Engineer: The target is ribonuclease VapC from Alphaproteobacteria: MPIVIDCSVAANWCLPDEDEEVAGHALALVSVDGMLVPPLFWYELRNVLIVGERRQRIEAADVAAALRLVAALPTRVEPAHDETLLLGLARSYLLSVYDAAYLELAKRTRSPLATLDRTLRRAAAAEAVEVVT

The starting binder is an 85-residue minibinder: GKKVVEKLEEELEAVEEEIEDKGDDDIDEALLAKVLAFMKRVAQKIADLLKNDPSGKERLKKLYKMFFKIWKLLLRVHRYLAKRQ

Structure prediction before any mutation:
């Protein structure tokens, strides 16, 4: 069963000074079962990497390396969403639509979710979505 | 069980030393292939433990940490290879 990965976890994989245990667990599970992401994941990841480069945390070579490695992970991109569920989750838990997109995907597909965002973790628990720990 | 994880930890230390001992100019596709092969072996052990050992949580935790360390080493290797292009 693939794991829904949000950008907070993927950023932790890619940035040299971030080393959260949950992100490492998620990475290992993804290597076995694959990851499931909405299309916005790729734009969010690129934004985090470009911001990191602009802030001189990483160089352009690091951005290229990170994108190459993440692209090599077993990945399913799910372009569809349930609009009623998406907006309902955003309203109920005061999530950005971007954060709600990961929770909607995990809930609709009955997939586990990995996130470092505390608000999103609490919303997932309230929705009986399994959270990677 | 535990002896396999200890051997993998020793191999990780050796790979880390090899990468540190090689200067940027000596990092190559062979080193990349070696790190990738090692990552695959650790991933296979994780998969085996998830299927076969309900009491293996401490070993899984160690393997998850190793896997993430190997991933970070891959980032460094890929960074150096990208700089040459």
């Amino acid at each position: 069963m693939p794991i829904v990965i949000d950008c907070s976890v993927a950023a932790n994989w890619c940035l040299p000074d971030e080393d959260e245990e949950v992100a490492g667990h998620a990475l290992a599970l993804v290597s076995v079962d694959g990851m499931l992401v909405p299309p916005l994941f790729w734009y969010e990841l690129r934004n985090v990497l470009i911001v990191g480069e602009r802030r001189q945390r990483i160089e352009a070579a690091d951005v290229a390396a990170a994108l190459r490695l993440v692209a090599a992970l077993p990945t399913r991109v799910e372009p569809a969403h349930d609009e009623t569920l998406l907006l309902g989750l955003a309203r109920s838990y005061l999530l950005s639509v971007y954060d709600a997109a990961y929770l909607e995907l995990a809930k609709r597909t009955r997939s586990p979710l990995a996130t470092l965002d505390r608000t999103l973790r609490r919303a997932a628990a309230a929705e009986a979505v399994e959270v990677v720990t | 069980g535990k002896k396999v994880v200890e051997k993998l930890e020793e191999e990780l230390e050796a790979v880390e030393e090899e990468i540190e001992d090689k200067g940027d100019d000596d990092i190559d596709e062979a080193l990349l292939a070696k790190v990738l092969a090692f990552m695959k072996r650790v991933a296979q052990k994780i998969a085996d433990l998830l299927k076969n050992d309900p009491s293996g949580k401490e070993r899984l935790k160690k393997l998850y940490k190793m896997f993430f360390k190997i991933w970070k080493l891959l980032l460094r290797v890929h960074r150096y290879l990208a700089k040459r292009q």

Where do they meet?

Analyst: All structures and binding changes here are computed, not measured. The binder's third helix covers a hydrophobic patch around target W13, L27 and L69, using F68, W71 and L75. Binder K72 hydrogen-bonds to the backbone of target N12, W13, L15 and E18, while binder R79 pairs with target E59 and D62.

Engineer: How would you classify the binder mutations E9->Q and M39->Y?

Analyst: Enhancing, by prediction, so this variant becomes the baseline. M39 has no steady contact, whereas the tyrosine hydrogen-bonds to target S31, and binder I46 now meets target A28. Position 9 stays off the interface, making tyrosine the likelier contributor.

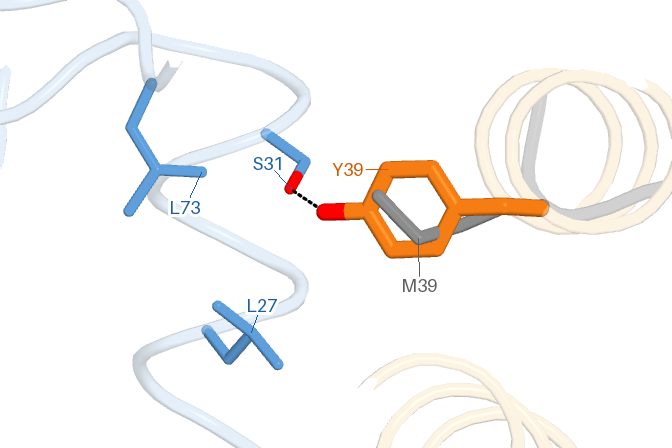
M39->Y near target L27, S31 and L73, with the old side chain gray, the new one orange and the target blue. These views use one predicted model apiece and draw its polar contacts as dashes; the text goes by what most predictions agree on, which may be fewer bonds.

Engineer: Can I order Y39->I, K65->H, W71->L and K72->F without worrying about binding?

Analyst: No, predicted binding drops sharply, with no reliable placement on the target. Phenylalanine cannot donate K72's hydrogen bonds, isoleucine lacks Y39's hydroxyl, and leucine is much smaller than W71. Any of these could matter.

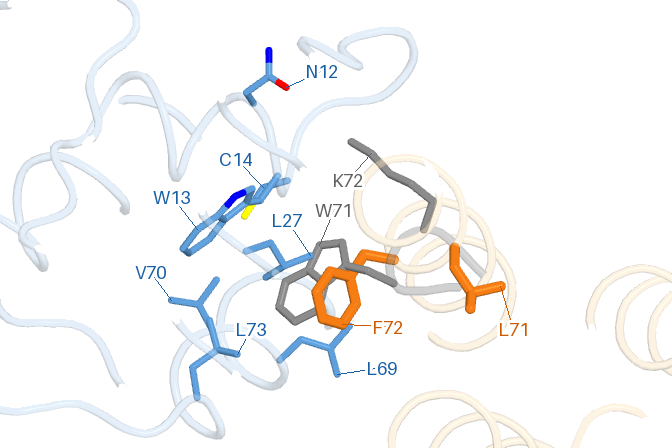
W71->L and K72->F laid onto the earlier pose, near target N12, W13, L27 and L69.

Engineer: Any penalty from A43->V, L50->V, L75->A and A82->R?

Analyst: Yes, a large predicted penalty, and the complex is uncertain. Baseline L75 rests against target C14, A65, A66 and L69, so alanine might leave a cavity, though that mutation isn't isolated.

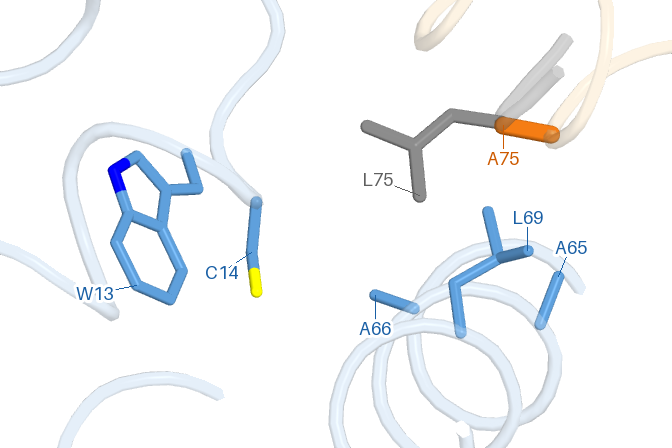
L75->A near target C14, A65, A66 and L69.

Engineer: Are Y39->N, F68->V, W71->L and R79->K likely to be harmful?

Analyst: Yes, very harmful in the model, which finds no convincing arrangement. F68 and W71 both cover target W13 and L27, and shrinking them together plausibly leaves that patch underfilled.

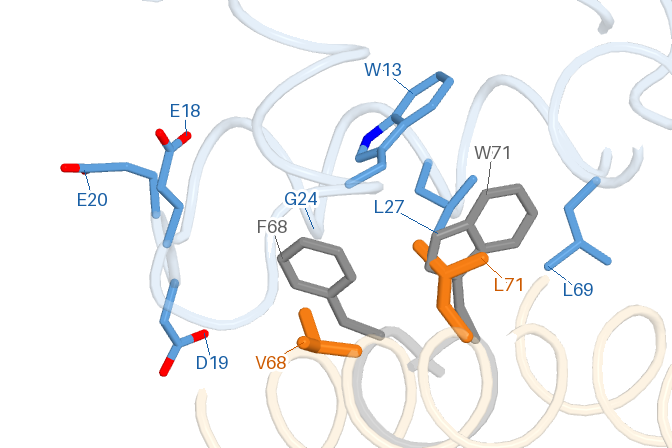
F68->V and W71->L near target W13, D19, L27 and L69.

Engineer: Is binding diminished with L50->R, F67->L, W71->F and A82->I?

Analyst: No, it is predicted to improve, and this is the new baseline. Where L50 only grazes target L29, arginine forms a salt bridge with target D33. I82 extends alanine's contact with target A61 to A64, A65 and R68. L67 keeps target L27 and A28. F71 gives up tryptophan's hydrogen bond but still covers target W13, L27 and L69, so that bond appears dispensable.

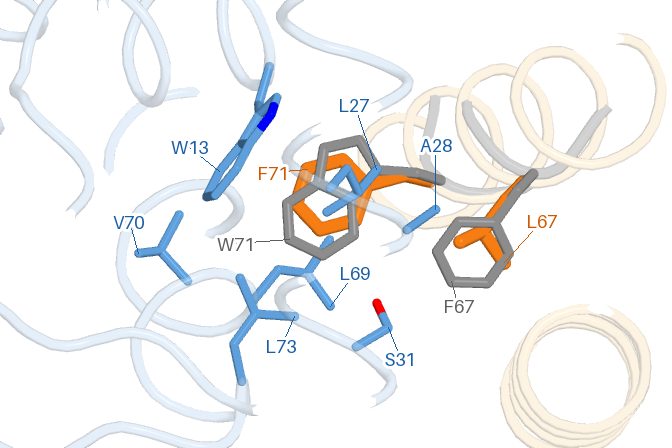
W71->F and F67->L near target W13, L27, A28 and L69.

Engineer: How do you classify A47->V, F68->W, L75->F and K83->R?

Analyst: Strongly detrimental, by prediction. W68 loses phenylalanine's contacts with target A23 and G24, and the unchanged binder K72 loses its bonds to target N12, L15 and E18. The bulkier rings at 68 and 75 may push the lysine out of position.

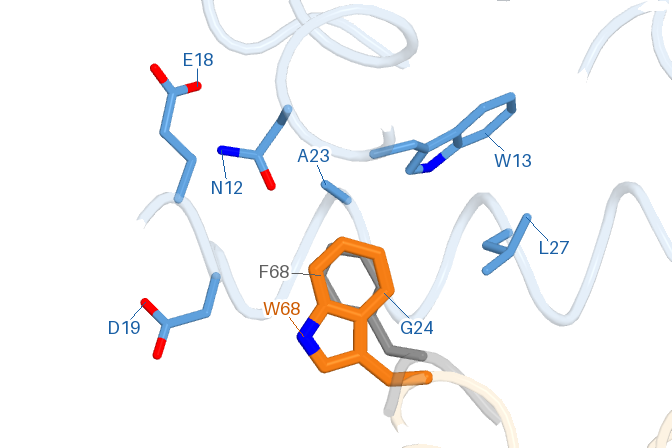
F68->W near target W13, D19, A23, G24 and L27.

Engineer: Can I safely order V35->I, Y39->A, M66->L and H78->M?

Analyst: Yes, predicted binding holds about steady, so the baseline stays. A39 loses the bond to target S31, and M78 keeps only target A65, dropping R68 and L69. Neither set of contacts seems essential here, and binder positions 35 and 66 remain off the interface.

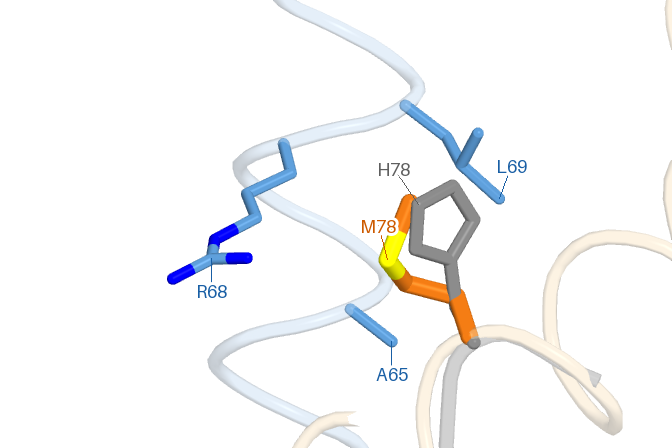
H78->M near target A65, R68 and L69.

Engineer: Any penalty from K65->T and R79->K?

Analyst: None predicted, and no bonus either, so neither is kept. K65 only brushes the target, and K79 preserves arginine's salt bridges with target E59 and D62. Either positive side chain seems to suit that acidic pair.

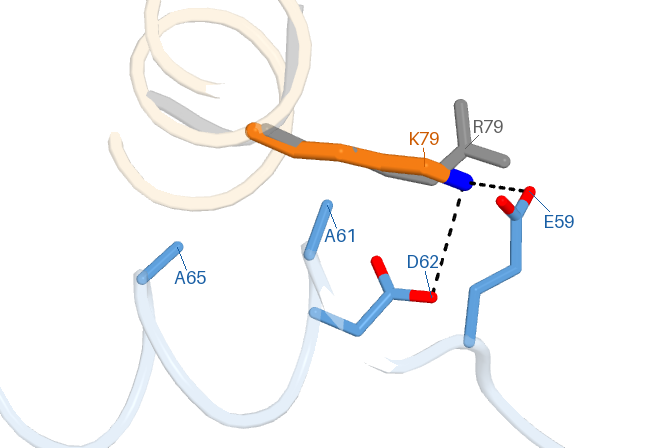
R79->K near target E59, A61 and D62.

Engineer: Are R50->K, F68->Y, L74->M and I82->F likely to hurt?

Analyst: Yes, badly, according to the prediction. K50 loses the salt bridge with target D33. Y68 gains hydrogen bonds to target N12 and E18 but leaves A23 and L27, perhaps a poor trade for hydrophobic packing. M74 and F82 keep their predecessors' partners.

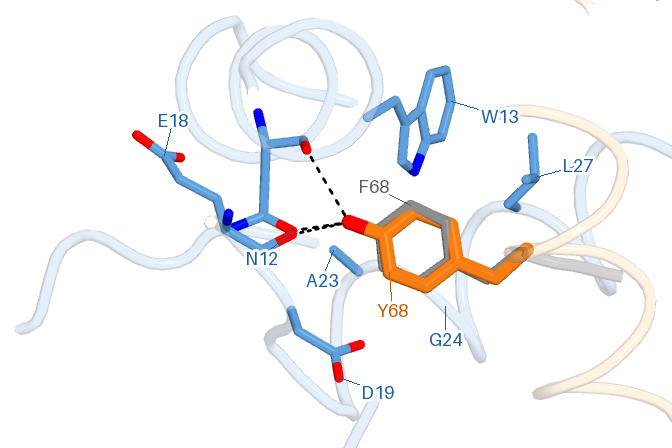
F68->Y near target N12, W13, E18 and L27.

Engineer: Is binding diminished with Y64->K, F68->L, K72->R and R79->Q?

Analyst: Yes, predicted binding falls. K64 loses tyrosine's hydrogen bond to target H25 and its contact with A28, while L68 touches only target W13 and D19. R72 pairs with target D19 but abandons the L15 and E18 backbone. Neutral Q79 replaces the salt bridges with a hydrogen bond to target E59. The loss can't be pinned on one mutation.

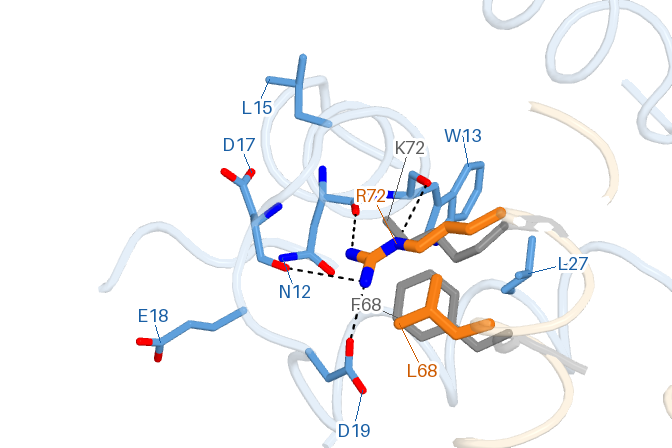
F68->L and K72->R near target W13, L15, E18 and D19.

Engineer: How would you classify D21->N, R50->L, K61->Q and K65->P?

Analyst: Neutral in the model, leaving the baseline as it is. L50 gives up the salt bridge with target D33, which therefore looks optional. The other positions have little or no target contact, though proline generally strains a helix.

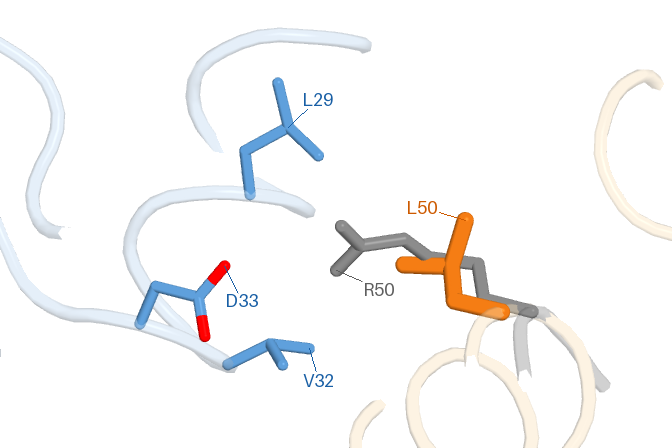
R50->L near target L29, V32 and D33.

Engineer: Can I order F68->Y, F71->K, H78->F and R79->K without losing binding?

Analyst: No, expect a steep drop. The binder docks differently: Y68 and K71 move to target E21, F78 takes over the W13, L27 and L69 patch, and K79 binds the backbone that K72 holds in the baseline. The shift may avoid burying a charge at 71.

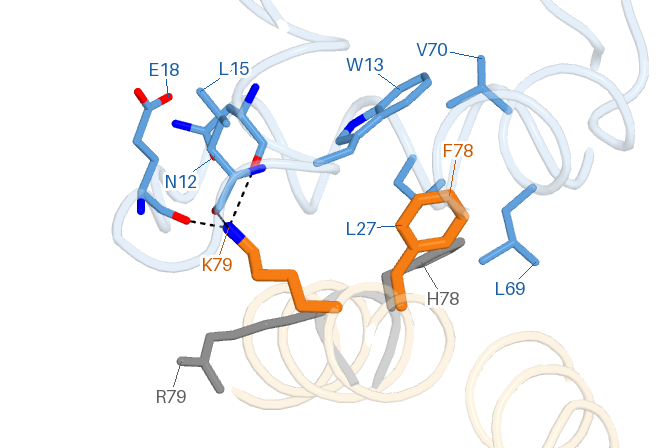
R79->K and H78->F near target N12, W13, L27 and L69, with the old binder laid onto the new pose.

Engineer: Any penalty from L67->K, F68->L, F71->Q and R79->Y?

Analyst: Yes, a heavy one is predicted, with no dependable pose. Lysine and glutamine replace hydrophobic residues that cover target L27, and tyrosine removes the charge facing target E59 and D62. Both kinds of mismatch probably contribute.

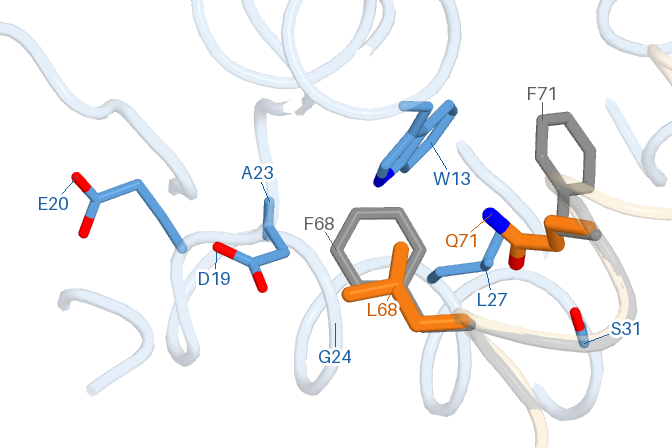
F68->L and F71->Q laid onto the earlier pose, near target W13, D19 and L27.

Engineer: Are A43->V and F71->K likely to be harmful?

Analyst: Yes, severely in the prediction, and the binder's placement is unresolved. A43 only skims target S31 and V32, whereas F71 sits among target W13, L27 and L69. A charge in that greasy spot is the stronger suspect.

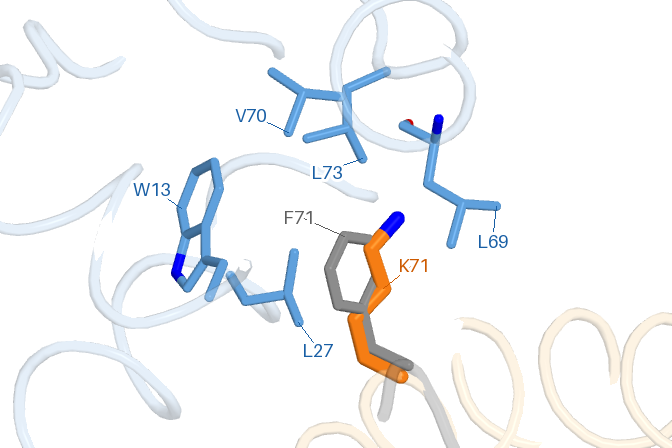
F71->K near target W13, L27 and L69.

Engineer: Is binding diminished with I46->T, F68->Y, L75->D and I82->V?

Analyst: Yes, greatly, as modelled. D75 keeps only target L69 from leucine's pocket, and a carboxylate probably suits those nonpolar surroundings poorly. Y68 bonds to target D19 but leaves W13. T46 shifts from target A28 to V32, and V82 loses target R68.

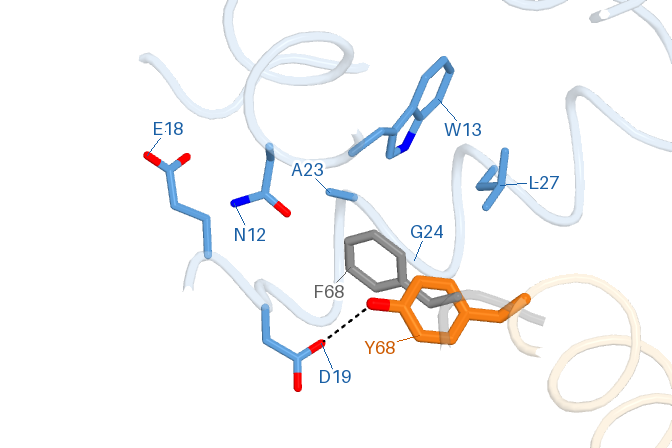
F68->Y near target W13, D19, G24 and L27.

Engineer: How do you classify K34->R, A43->V, F68->L and H78->Q?

Analyst: Enhancing, by prediction, and it becomes the baseline. V43 now sits firmly against target S31 and V32. L68 retains target W13, D19, G24 and L27, Q78 keeps target A65 and R68, and R34 makes no steady contact. The closer fit at 43 may explain the gain. Since V43 and L68 work here, their earlier poor showings probably reflect the accompanying mutations.

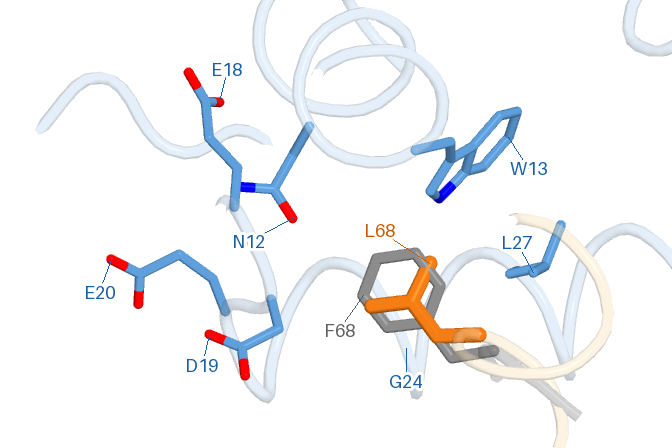
F68->L near target W13, D19, G24 and L27.

Engineer: Which design is best overall?

Analyst: That last variant, which has a confident modelled interface and is predicted to bind far better than the start: GKKVVEKLQEELEAVEEEIEDKGDDDIDEALLARVLAFYKRVVQKIADLRKNDPSGKERLKKLYKMLLKIFKLLLRVQRYLIKRQ

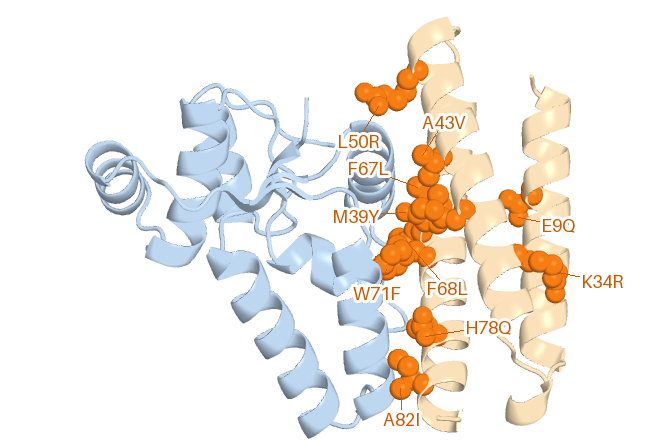
The whole final complex, with the target pale blue, the binder pale orange and side chains that differ from the start as orange spheres.

Engineer: So what does this target want from a binder?

Analyst: The predictions favor a hydrophobic core over target W13, L27 and L69: phenylalanine or tryptophan at binder position 71, leucine or phenylalanine at 67 and 68, and leucine at 75. They also favor lysine at 72 for the target backbone, and arginine or lysine at 79 for target E59 and D62. Around that core, the best design uses binder V43, Y64 and I82 for packing, while the polar contacts of Y39 and R50 appear optional.

They disfavor polar or charged residues at 71 and 75, tyrosine or tryptophan at 68, and shrinking several core residues at once. Those warnings are inferences, because every variant combines mutations.